The target is a DUF2845 domain-containing protein from Pseudomonadaceae. The site bound by this antibody Fv covers part of a helix, the loop after it and the neighbouring strands.

Target sequence: MQLTRNAVTLLVTAVLAVINTSAYASMRCSNGIISEGDSTLVVLDKCGEPASSQTIPPVIGANGLPQNNSVTIENWVYGPDNGASRYLKFIDGKLVKIETRR

Starting Fv: VH: EVQLVESGGGLVQPGGSLRLSCAASGFTFSIYRMNWVRQAPGKGLEWVGQIMNKGNGYTTHYAESVKGRFTISRDDSKNSLYLQMNSLKTEDTAVYYCARLGLSERFPAYWGQGTTVTVSS VL: DIVMTQTPLSLSVTPGQPASISCKSSQSLEDEDFNPKLNWVLQKPGQSPQRLIYEVSNRDSGVPDRFSGSGSGTDFTLKISRVEAEDVGVYYCMQYLKLYTFGQGTKLEIK

Structure prediction before any mutation:
Amino acid sequence: MQLTRNAVTLLVTAVLAVINTSAYASMRCSNGIISEGDSTLVVLDKCGEPASSQTIPPVIGANGLPQNNSVTIENWVYGPDNGASRYLKFIDGKLVKIETRR
Amino acid sequence: EVQLVESGGGLVQPGGSLRLSCAASGFTFSIYRMNWVRQAPGKGLEWVGQIMNKGNGYTTHYAESVKGRFTISRDDSKNSLYLQMNSLKTEDTAVYYCARLGLSERFPAYWGQGTTVTVSS
Amino acid sequence: DIVMTQTPLSLSVTPGQPASISCKSSQSLEDEDFNPKLNWVLQKPGQSPQRLIYEVSNRDSGVPDRFSGSGSGTDFTLKISRVEAEDVGVYYCMQYLKLYTFGQGTKLEIK
Repeated sequence: MQLTRNAVTLLVTAVLAVINTSAYASMRCSNGIISEGDSTLVVLDKCGEPASSQTIPPVIGANGLPQNNSVTIENWVYGPDNGASRYLKFIDGKLVKIETRR
Repeated sequence: EVQLVESGGGLVQPGGSLRLSCAASGFTFSIYRMNWVRQAPGKGLEWVGQIMNKGNGYTTHYAESVKGRFTISRDDSKNSLYLQMNSLKTEDTAVYYCARLGLSERFPAYWGQGTTVTVSS
Repeated sequence: DIVMTQTPLSLSVTPGQPASISCKSSQSLEDEDFNPKLNWVLQKPGQSPQRLIYEVSNRDSGVPDRFSGSGSGTDFTLKISRVEAEDVGVYYCMQYLKLYTFGQGTKLEIK
């Protein structure tokens, strides 16, 4: 019984550490730090115009209106800087992913 | 309201120099790259060069036709873009536009009204 | 250096008829994620240029839906389904994959 309590404590600690690290994706820019959840306007103000960008508009249904659950996707690229580029994905104007590619 | 207003155009002899200015307003100038584009009388648009924004290190790039003769600079504290033109040729006769060329709807494009440079003996 | 070639260089169109402008690049305009880097610009008589289409096919705000852009790789097209008198001007394609290059322009007139 003593061993099972210690094992549970270690698992809970490890799970919390993993959750905490995944919740704080962020990026340093010339005018501040951006994080997931930031708007395109905040990212623009802190990082400036990206080196490239792409907008994928919502899927339009037969009635000429966006389909249910269809979103606007924006992909912004910064860099390369020191061999790496940063890829930012926005869904409906909110930053949801920051990815570094070499 | 976004505005780009070019000035400094005029008549100049071949081999002369001229400095163009562009006053920007209605947007945060420092976060956007800026471009010069020219149009000779009765001709098409020709890109002249760009200066990158603060976030991309203020680096400059030029069309081959003007490289070594033209220099682009900016002063973000004055919301101003500049084009220094040296060793002018008759082929440089054009309307010069200050422009934010814009890549997507998030980054709208804006062009000034242009300033006319005439290089003639 | 990317060369942009437009055809035709001049169009004379009866109002209500379609128009089509071709733009061909000397090399693919797709970036490493296969996103093509091409805009269309319109210069109306006596006016500064204005962006019409961004990212190949997306109309700018206020651009009528009779304008459509398409293409990939090296071949791009701007179509006007029904030309109106306000559409007169010079249409340029512009690549922005490597710096910037304009096509020669296509002058659209009403006959």

All structures and binding effects here are computed predictions, not experimental results. Numbering is sequential along each chain, and binder residues are labelled heavy or light.

At the start, all three heavy CDRs converge on target Glu49. CDR-H3 also covers target Trp76, while the light chain meets the strand around target Gln54.

## Design 1: heavy Arg33Asn

Heavy Arg33 in CDR-H1 forms a salt bridge and a backbone hydrogen bond with target Glu49, and also bonds to the Pro50 backbone. Asn is predicted to boost binding, and this becomes the running best.

Both hydrogen bonds survive, and packing on Glu49 replaces the salt bridge, though light Asn35 loses its bond to target Gln54. A compact polar residue may fit here better than a long charged one.

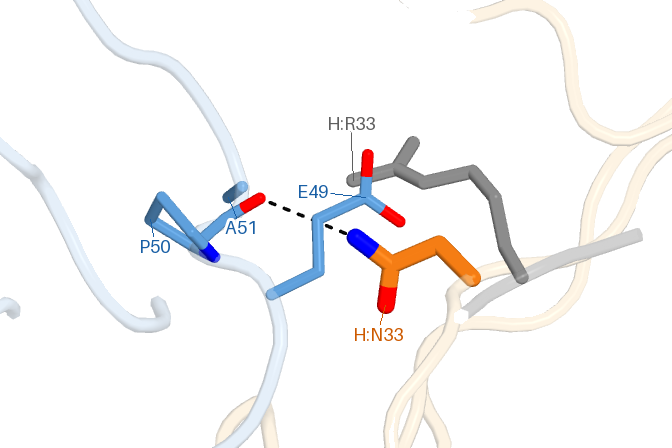
Heavy Arg33Asn beside target Glu49, Pro50 and Ala51, with the old side chain gray, the new one orange and target residues blue. The close-ups each come from a single predicted structure, whose polar contacts are dashed; some don't hold up in repeat predictions, and the text doesn't count them.

## Design 2: heavy Asn33Ser + Asn56Asp

Heavy Asn33 contacts target Glu49 and Pro50, while heavy Asn56 in CDR-H2 bonds to the target backbone at Glu49 and Gly79 and rests against Ala51. The result is a large predicted loss.

No reliable bound structure emerges. Asp lacks Asn's side-chain hydrogen-bond donor and may sit badly near backbone carbonyls, but either mutation could be responsible.

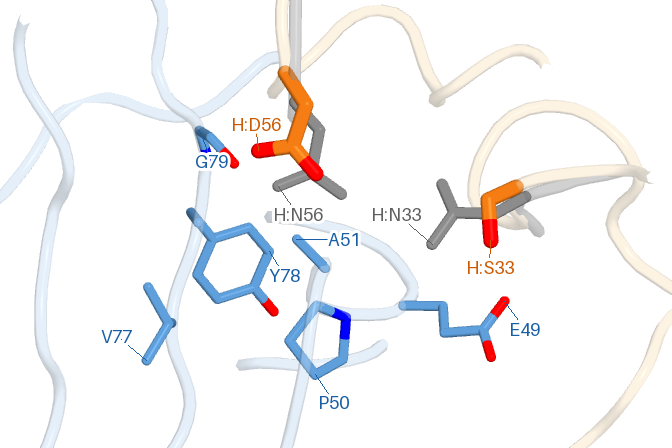
Heavy Asn33Ser + Asn56Asp laid onto the earlier pose, near target Glu49, Pro50 and Gly79.

## Design 3: heavy Arg106Ile

Heavy Arg106 in CDR-H3 lies against target Thr40 and Trp76, hydrogen-bonds to Thr40 and forms a salt bridge with Glu74. The Ile variant is expected to be a weaker binder.

Ile keeps the packing but loses both polar interactions, suggesting that hydrophobic contact alone is not enough here.

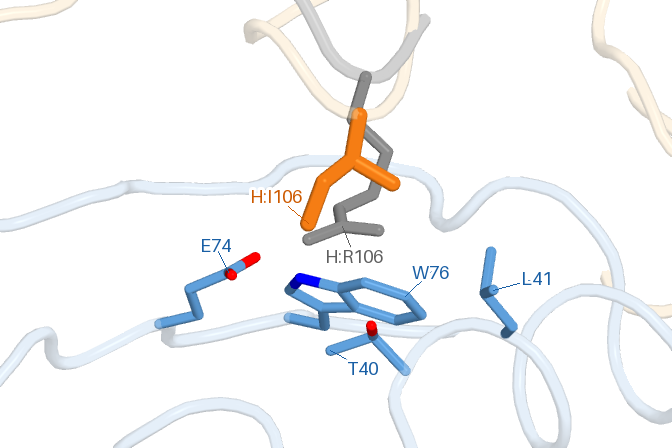
Heavy Arg106Ile with target Thr40, Glu74 and Trp76.

## Design 4: heavy Arg106Trp + Phe107Tyr

Heavy Arg106, with its contacts to target Thr40, Glu74 and Trp76, now changes alongside heavy Phe107, which covers target Glu49, Pro50 and Trp76. The predicted effect is negative.

Trp touches all three of Arg's partners, but offers Glu74 a hydrogen bond instead of a salt bridge. Tyr bonds to Glu49 and reaches target Leu44, leaving Pro50 and Trp76. The missing charge or the shifted ring could explain the loss.

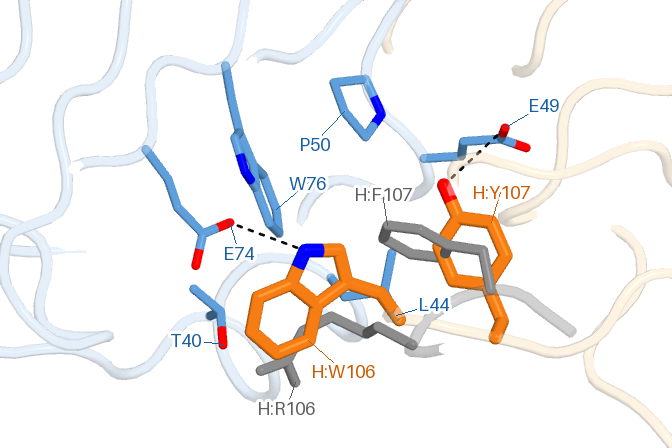
Heavy Arg106Trp + Phe107Tyr near target Glu49, Glu74 and Trp76, with the old binder laid onto the new pose.

## Design 5: heavy Ile31Val + Asn56Glu

Heavy Ile31 in CDR-H1 touches target Leu44 and Gly48 and pairs backbone to backbone with Glu49. Heavy Asn56 bonds to the target backbone at Glu49 and Gly79. This design is predicted to bind far more weakly.

It cannot be placed on the target with confidence. As in design 2, an acid replaces heavy Asn56, which casts suspicion on that change without isolating it.

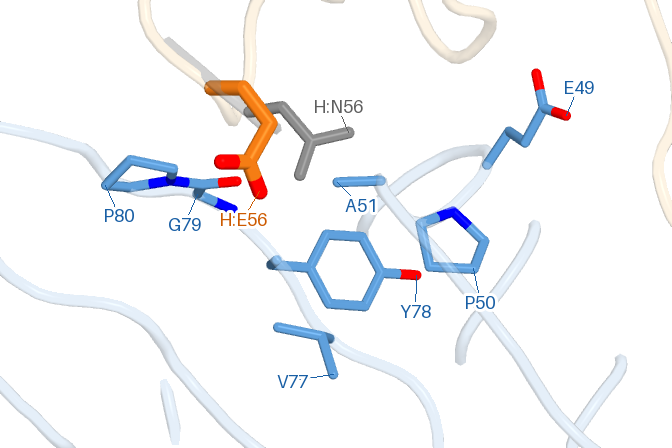
Heavy Asn56Glu laid onto the earlier pose, near target Glu49, Ala51 and Gly79.

## Design 6: light Asp33Phe

Light Asp33 in CDR-L1 only grazes target Asn75. Phe brings a predicted gain and joins heavy Asn33 in the running best.

The ring lies against target Gln54 and Asn75, and light Asn35 regains its bond to Gln54. The benefit could come from added packing or from removing a poorly paired charge.

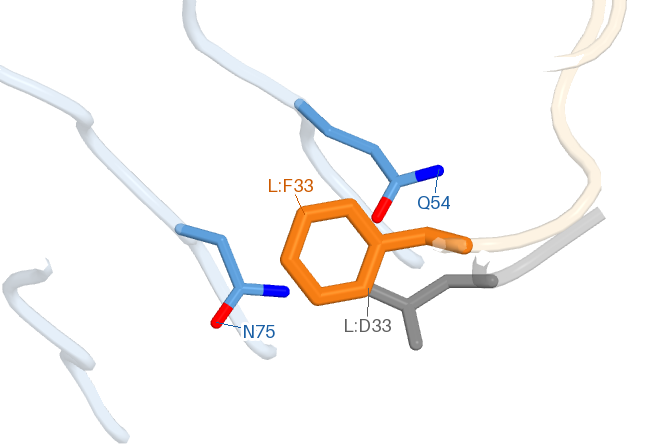
Light Asp33Phe with target Gln54 and Asn75.

## Design 7: heavy Ile31Val + Leu103Tyr

Heavy Ile31 sits against target Leu44 and Gly48, and heavy Leu103 in CDR-H3 against target Ser52. Changing both is predicted to diminish binding.

Val keeps Leu44 and the backbone bond but loses Gly48. Tyr spreads over target Glu49, Ser52 and Ser53 and bonds to the Pro50 backbone, while light Glu32 loses a salt bridge to target Arg101. The larger ring may disturb the surrounding fit despite its extra contacts.

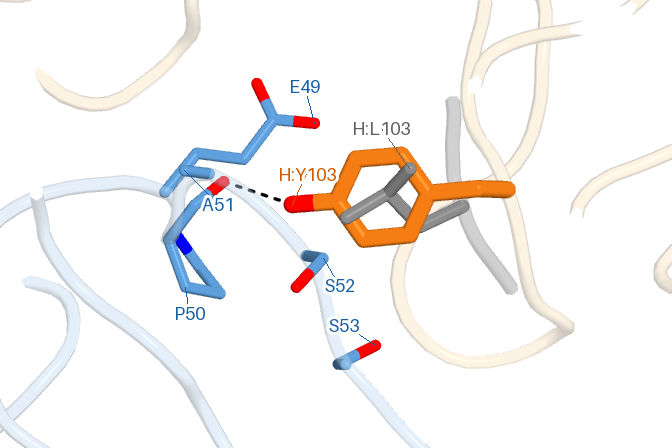
Heavy Leu103Tyr along target Glu49 to Ser53.

## Design 8: heavy Asn53Arg

Heavy Asn53 in CDR-H2 hydrogen-bonds to the backbone of target Glu49. With Arg, the predicted effect is strongly negative.

The binding mode becomes too uncertain to read contacts from. Arg is probably too long for a spot so close to the target backbone.

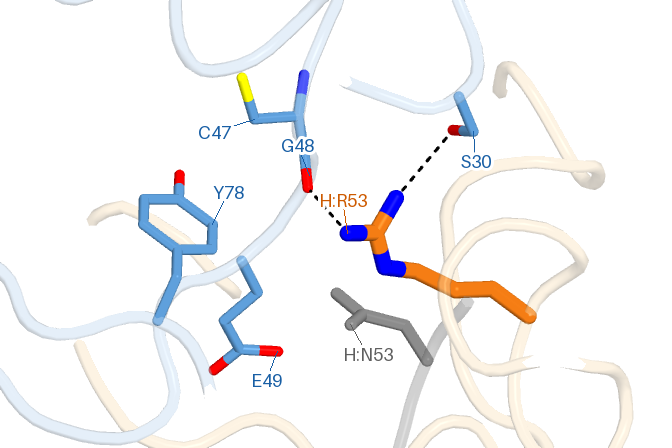
Heavy Asn53Arg near target Ser30, Cys47, Gly48 and Glu49.

## Design 9: light Glu32Gly + Phe33Leu

Light Glu32 forms a salt bridge with target Arg101, and light Phe33 covers target Gln54 and Asn75. Predicted binding is about unchanged, so the running best stays.

Gly makes no lasting contact and Leu merely brushes Gln54. Heavy Leu103 and light Asn35 lose contacts too. These losses do not explain the even result, but suggest that neither the salt bridge nor the ring is essential.

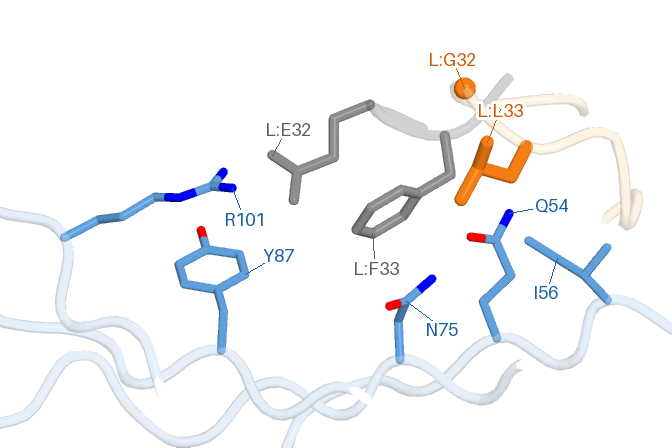
Light Glu32Gly + Phe33Leu with target Gln54, Asn75 and Arg101.

## Design 10: heavy Gly57Lys + light Phe33Leu

Heavy Gly57 in CDR-H2 just reaches target Asp81, while light Phe33 rests on target Gln54 and Asn75. The pair gives a predicted loss.

Lys forms a salt bridge with Asp81, Leu keeps only Asn75, and light Asn35 loses its bond to Gln54. Leu was tolerated in design 9, so replacing the flexible Gly may be the cost, though neither mutation is tested alone.

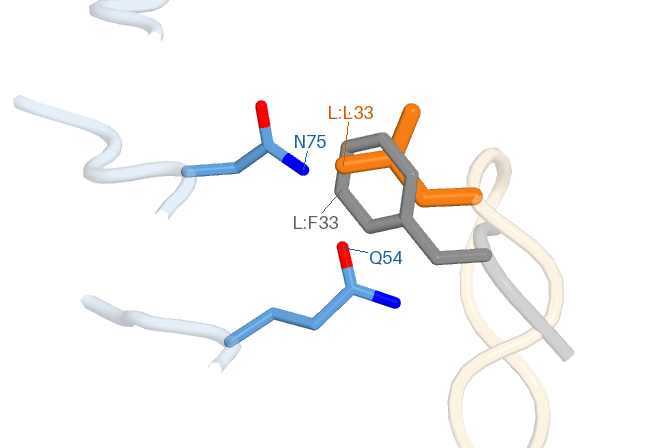
Light Phe33Leu with target Gln54 and Asn75.

## Design 11: heavy Asn33Arg

Heavy Asn33, which contacts target Glu49 and the Pro50 backbone, returns to its starting identity. The reversion is predicted to bind more weakly.

Arg restores the salt bridge and reaches target Ala51, and CDR-L1 gains contacts. However, heavy Asn56 loses its hold on target Ala51, Tyr78 and Gly79, so Arg may be crowding CDR-H2.

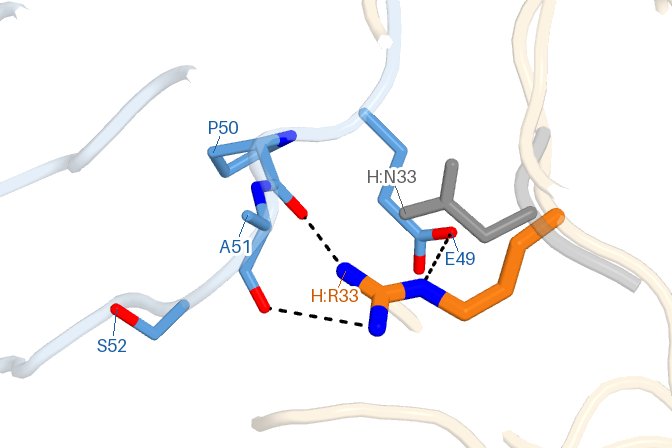
Heavy Asn33Arg along target Glu49 to Ser52.

## Design 12: light Phe33Gln

Gln replaces the light Phe33 ring that lies on target Gln54 and Asn75. The predicted effect is roughly neutral, and Phe is kept.

Gln only skims target Gln54, Ile56 and Asn75. The gain in design 6 may therefore owe more to removing Asp than to aromatic packing.

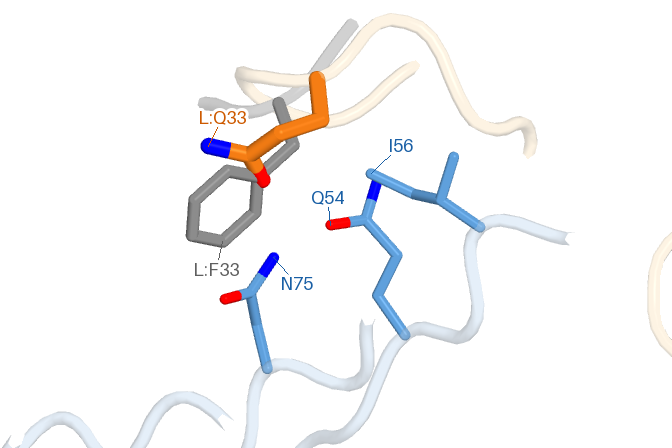
Light Phe33Gln with target Gln54, Ile56 and Asn75.

## Design 13: heavy Asn33His

Heavy Asn33 sits against target Glu49 and hydrogen-bonds with it and Pro50. His is predicted to diminish binding.

His makes the same contacts, but heavy Asn56 again loses its packing on target Ala51. As with Arg, extra bulk here seems to come at that neighbour's expense.

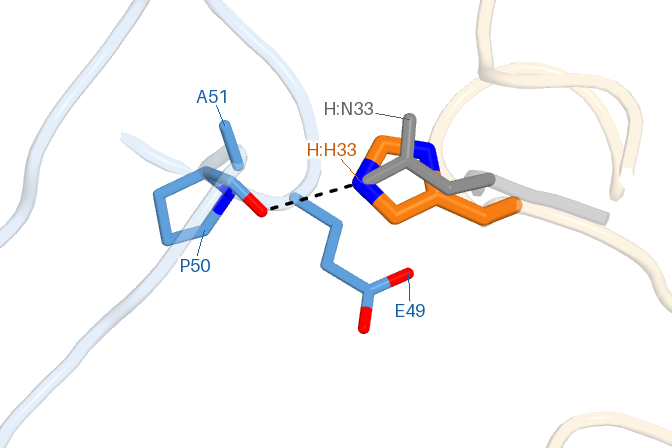
Heavy Asn33His with target Glu49, Pro50 and Ala51.

## Design 14: heavy Ile31Val + Asn53Ser

Heavy Ile31 touches target Leu44 and Gly48, and both it and heavy Asn53 bond to the target Glu49 backbone. This design is expected to be a stronger binder, and both mutations enter the running best.

Val keeps Leu44 and its backbone bond, while Ser makes only glancing contact with target Cys47 to Glu49. Heavy Lys54 now bonds to target Asn31, and heavy Gly55 to the target Ser30 backbone, although heavy Asn33 and Met52 lose some contacts. The smaller Ser may let CDR-H2 settle against this second target loop, but Val's share is unknown.

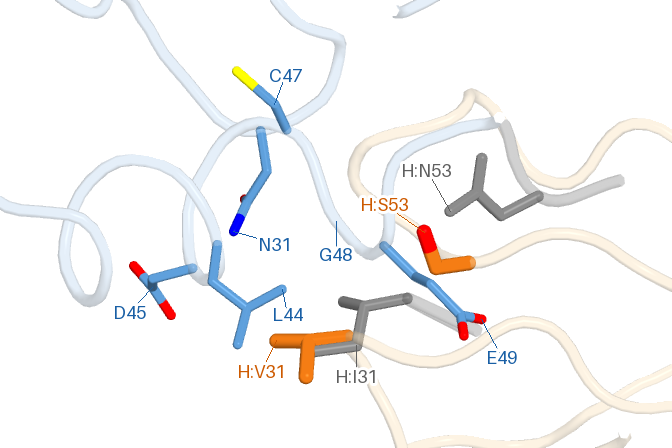
Heavy Ile31Val + Asn53Ser with target Asn31, Leu44, Gly48 and Glu49.

## Design 15: heavy Gly55Pro + light Phe33Gly

Heavy Gly55 pairs backbone to backbone with target Ser30, and light Phe33 now covers target Ser53, Gln54, Asn75 and Val77. The predicted effect is negative.

Pro retains a bond to Ser30 and touches target Cys47 and Gly48, but heavy Lys54 loses target Asn31. Light Gly33 gives up most of the ring's contact, and light Glu32 loses a bond to target Ser52. A stiffer CDR-H2 or the missing side chain may outweigh the contacts gained elsewhere in CDR-H3 and CDR-L1.

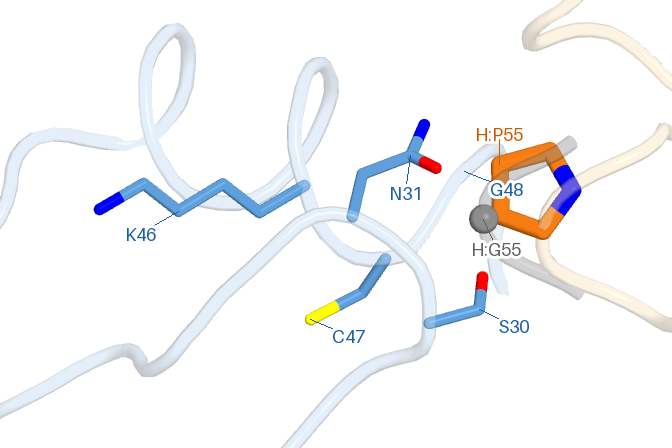
Heavy Gly55Pro with target Ser30, Asn31, Cys47 and Gly48.

## The resulting Fv

Design 14 is the overall best, carrying heavy Ile31Val + Arg33Asn + Asn53Ser and light Asp33Phe. It is predicted to bind far more tightly than the start, with a confidently modelled interface.

Final Fv: VH: EVQLVESGGGLVQPGGSLRLSCAASGFTFSVYNMNWVRQAPGKGLEWVGQIMSKGNGYTTHYAESVKGRFTISRDDSKNSLYLQMNSLKTEDTAVYYCARLGLSERFPAYWGQGTTVTVSS VL: DIVMTQTPLSLSVTPGQPASISCKSSQSLEDEFFNPKLNWVLQKPGQSPQRLIYEVSNRDSGVPDRFSGSGSGTDFTLKISRVEAEDVGVYYCMQYLKLYTFGQGTKLEIK

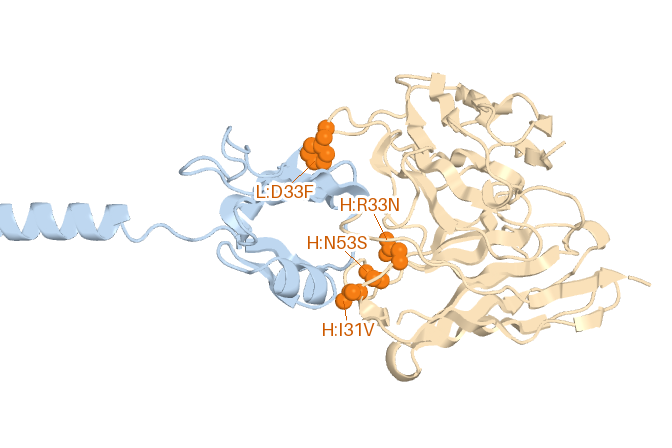
The final complex, with the target pale blue, the binder pale orange and side chains that differ from the start as orange spheres.

## What this target wants

The predictions favor compact side chains and backbone hydrogen bonds around the target's Glu49 loop: a hydrophobic residue such as Val at heavy 31, Asn at heavy 33 and 56, and a small residue such as Ser at heavy 53. They also favor keeping heavy Lys54, Gly55 and Gly57, which meet target Ser30 and Asn31.

In CDR-H3, the preferred combination is heavy Leu103 along target Pro50 to Ser52, positively charged heavy Arg106 between target Thr40 and Glu74, and aromatic heavy Phe107 over target Pro50 and Trp76. Light 33 is more forgiving, with uncharged Phe and Gln faring about equally.

The predictions argue against Arg or His at heavy 33, Arg at heavy 53, an uncharged heavy 106 and Asp at light 33. Acids at heavy 56 also look risky, although that evidence comes only from paired mutations. An added salt bridge does not reliably bring a predicted gain here, and a close fit to the target backbone appears to matter more.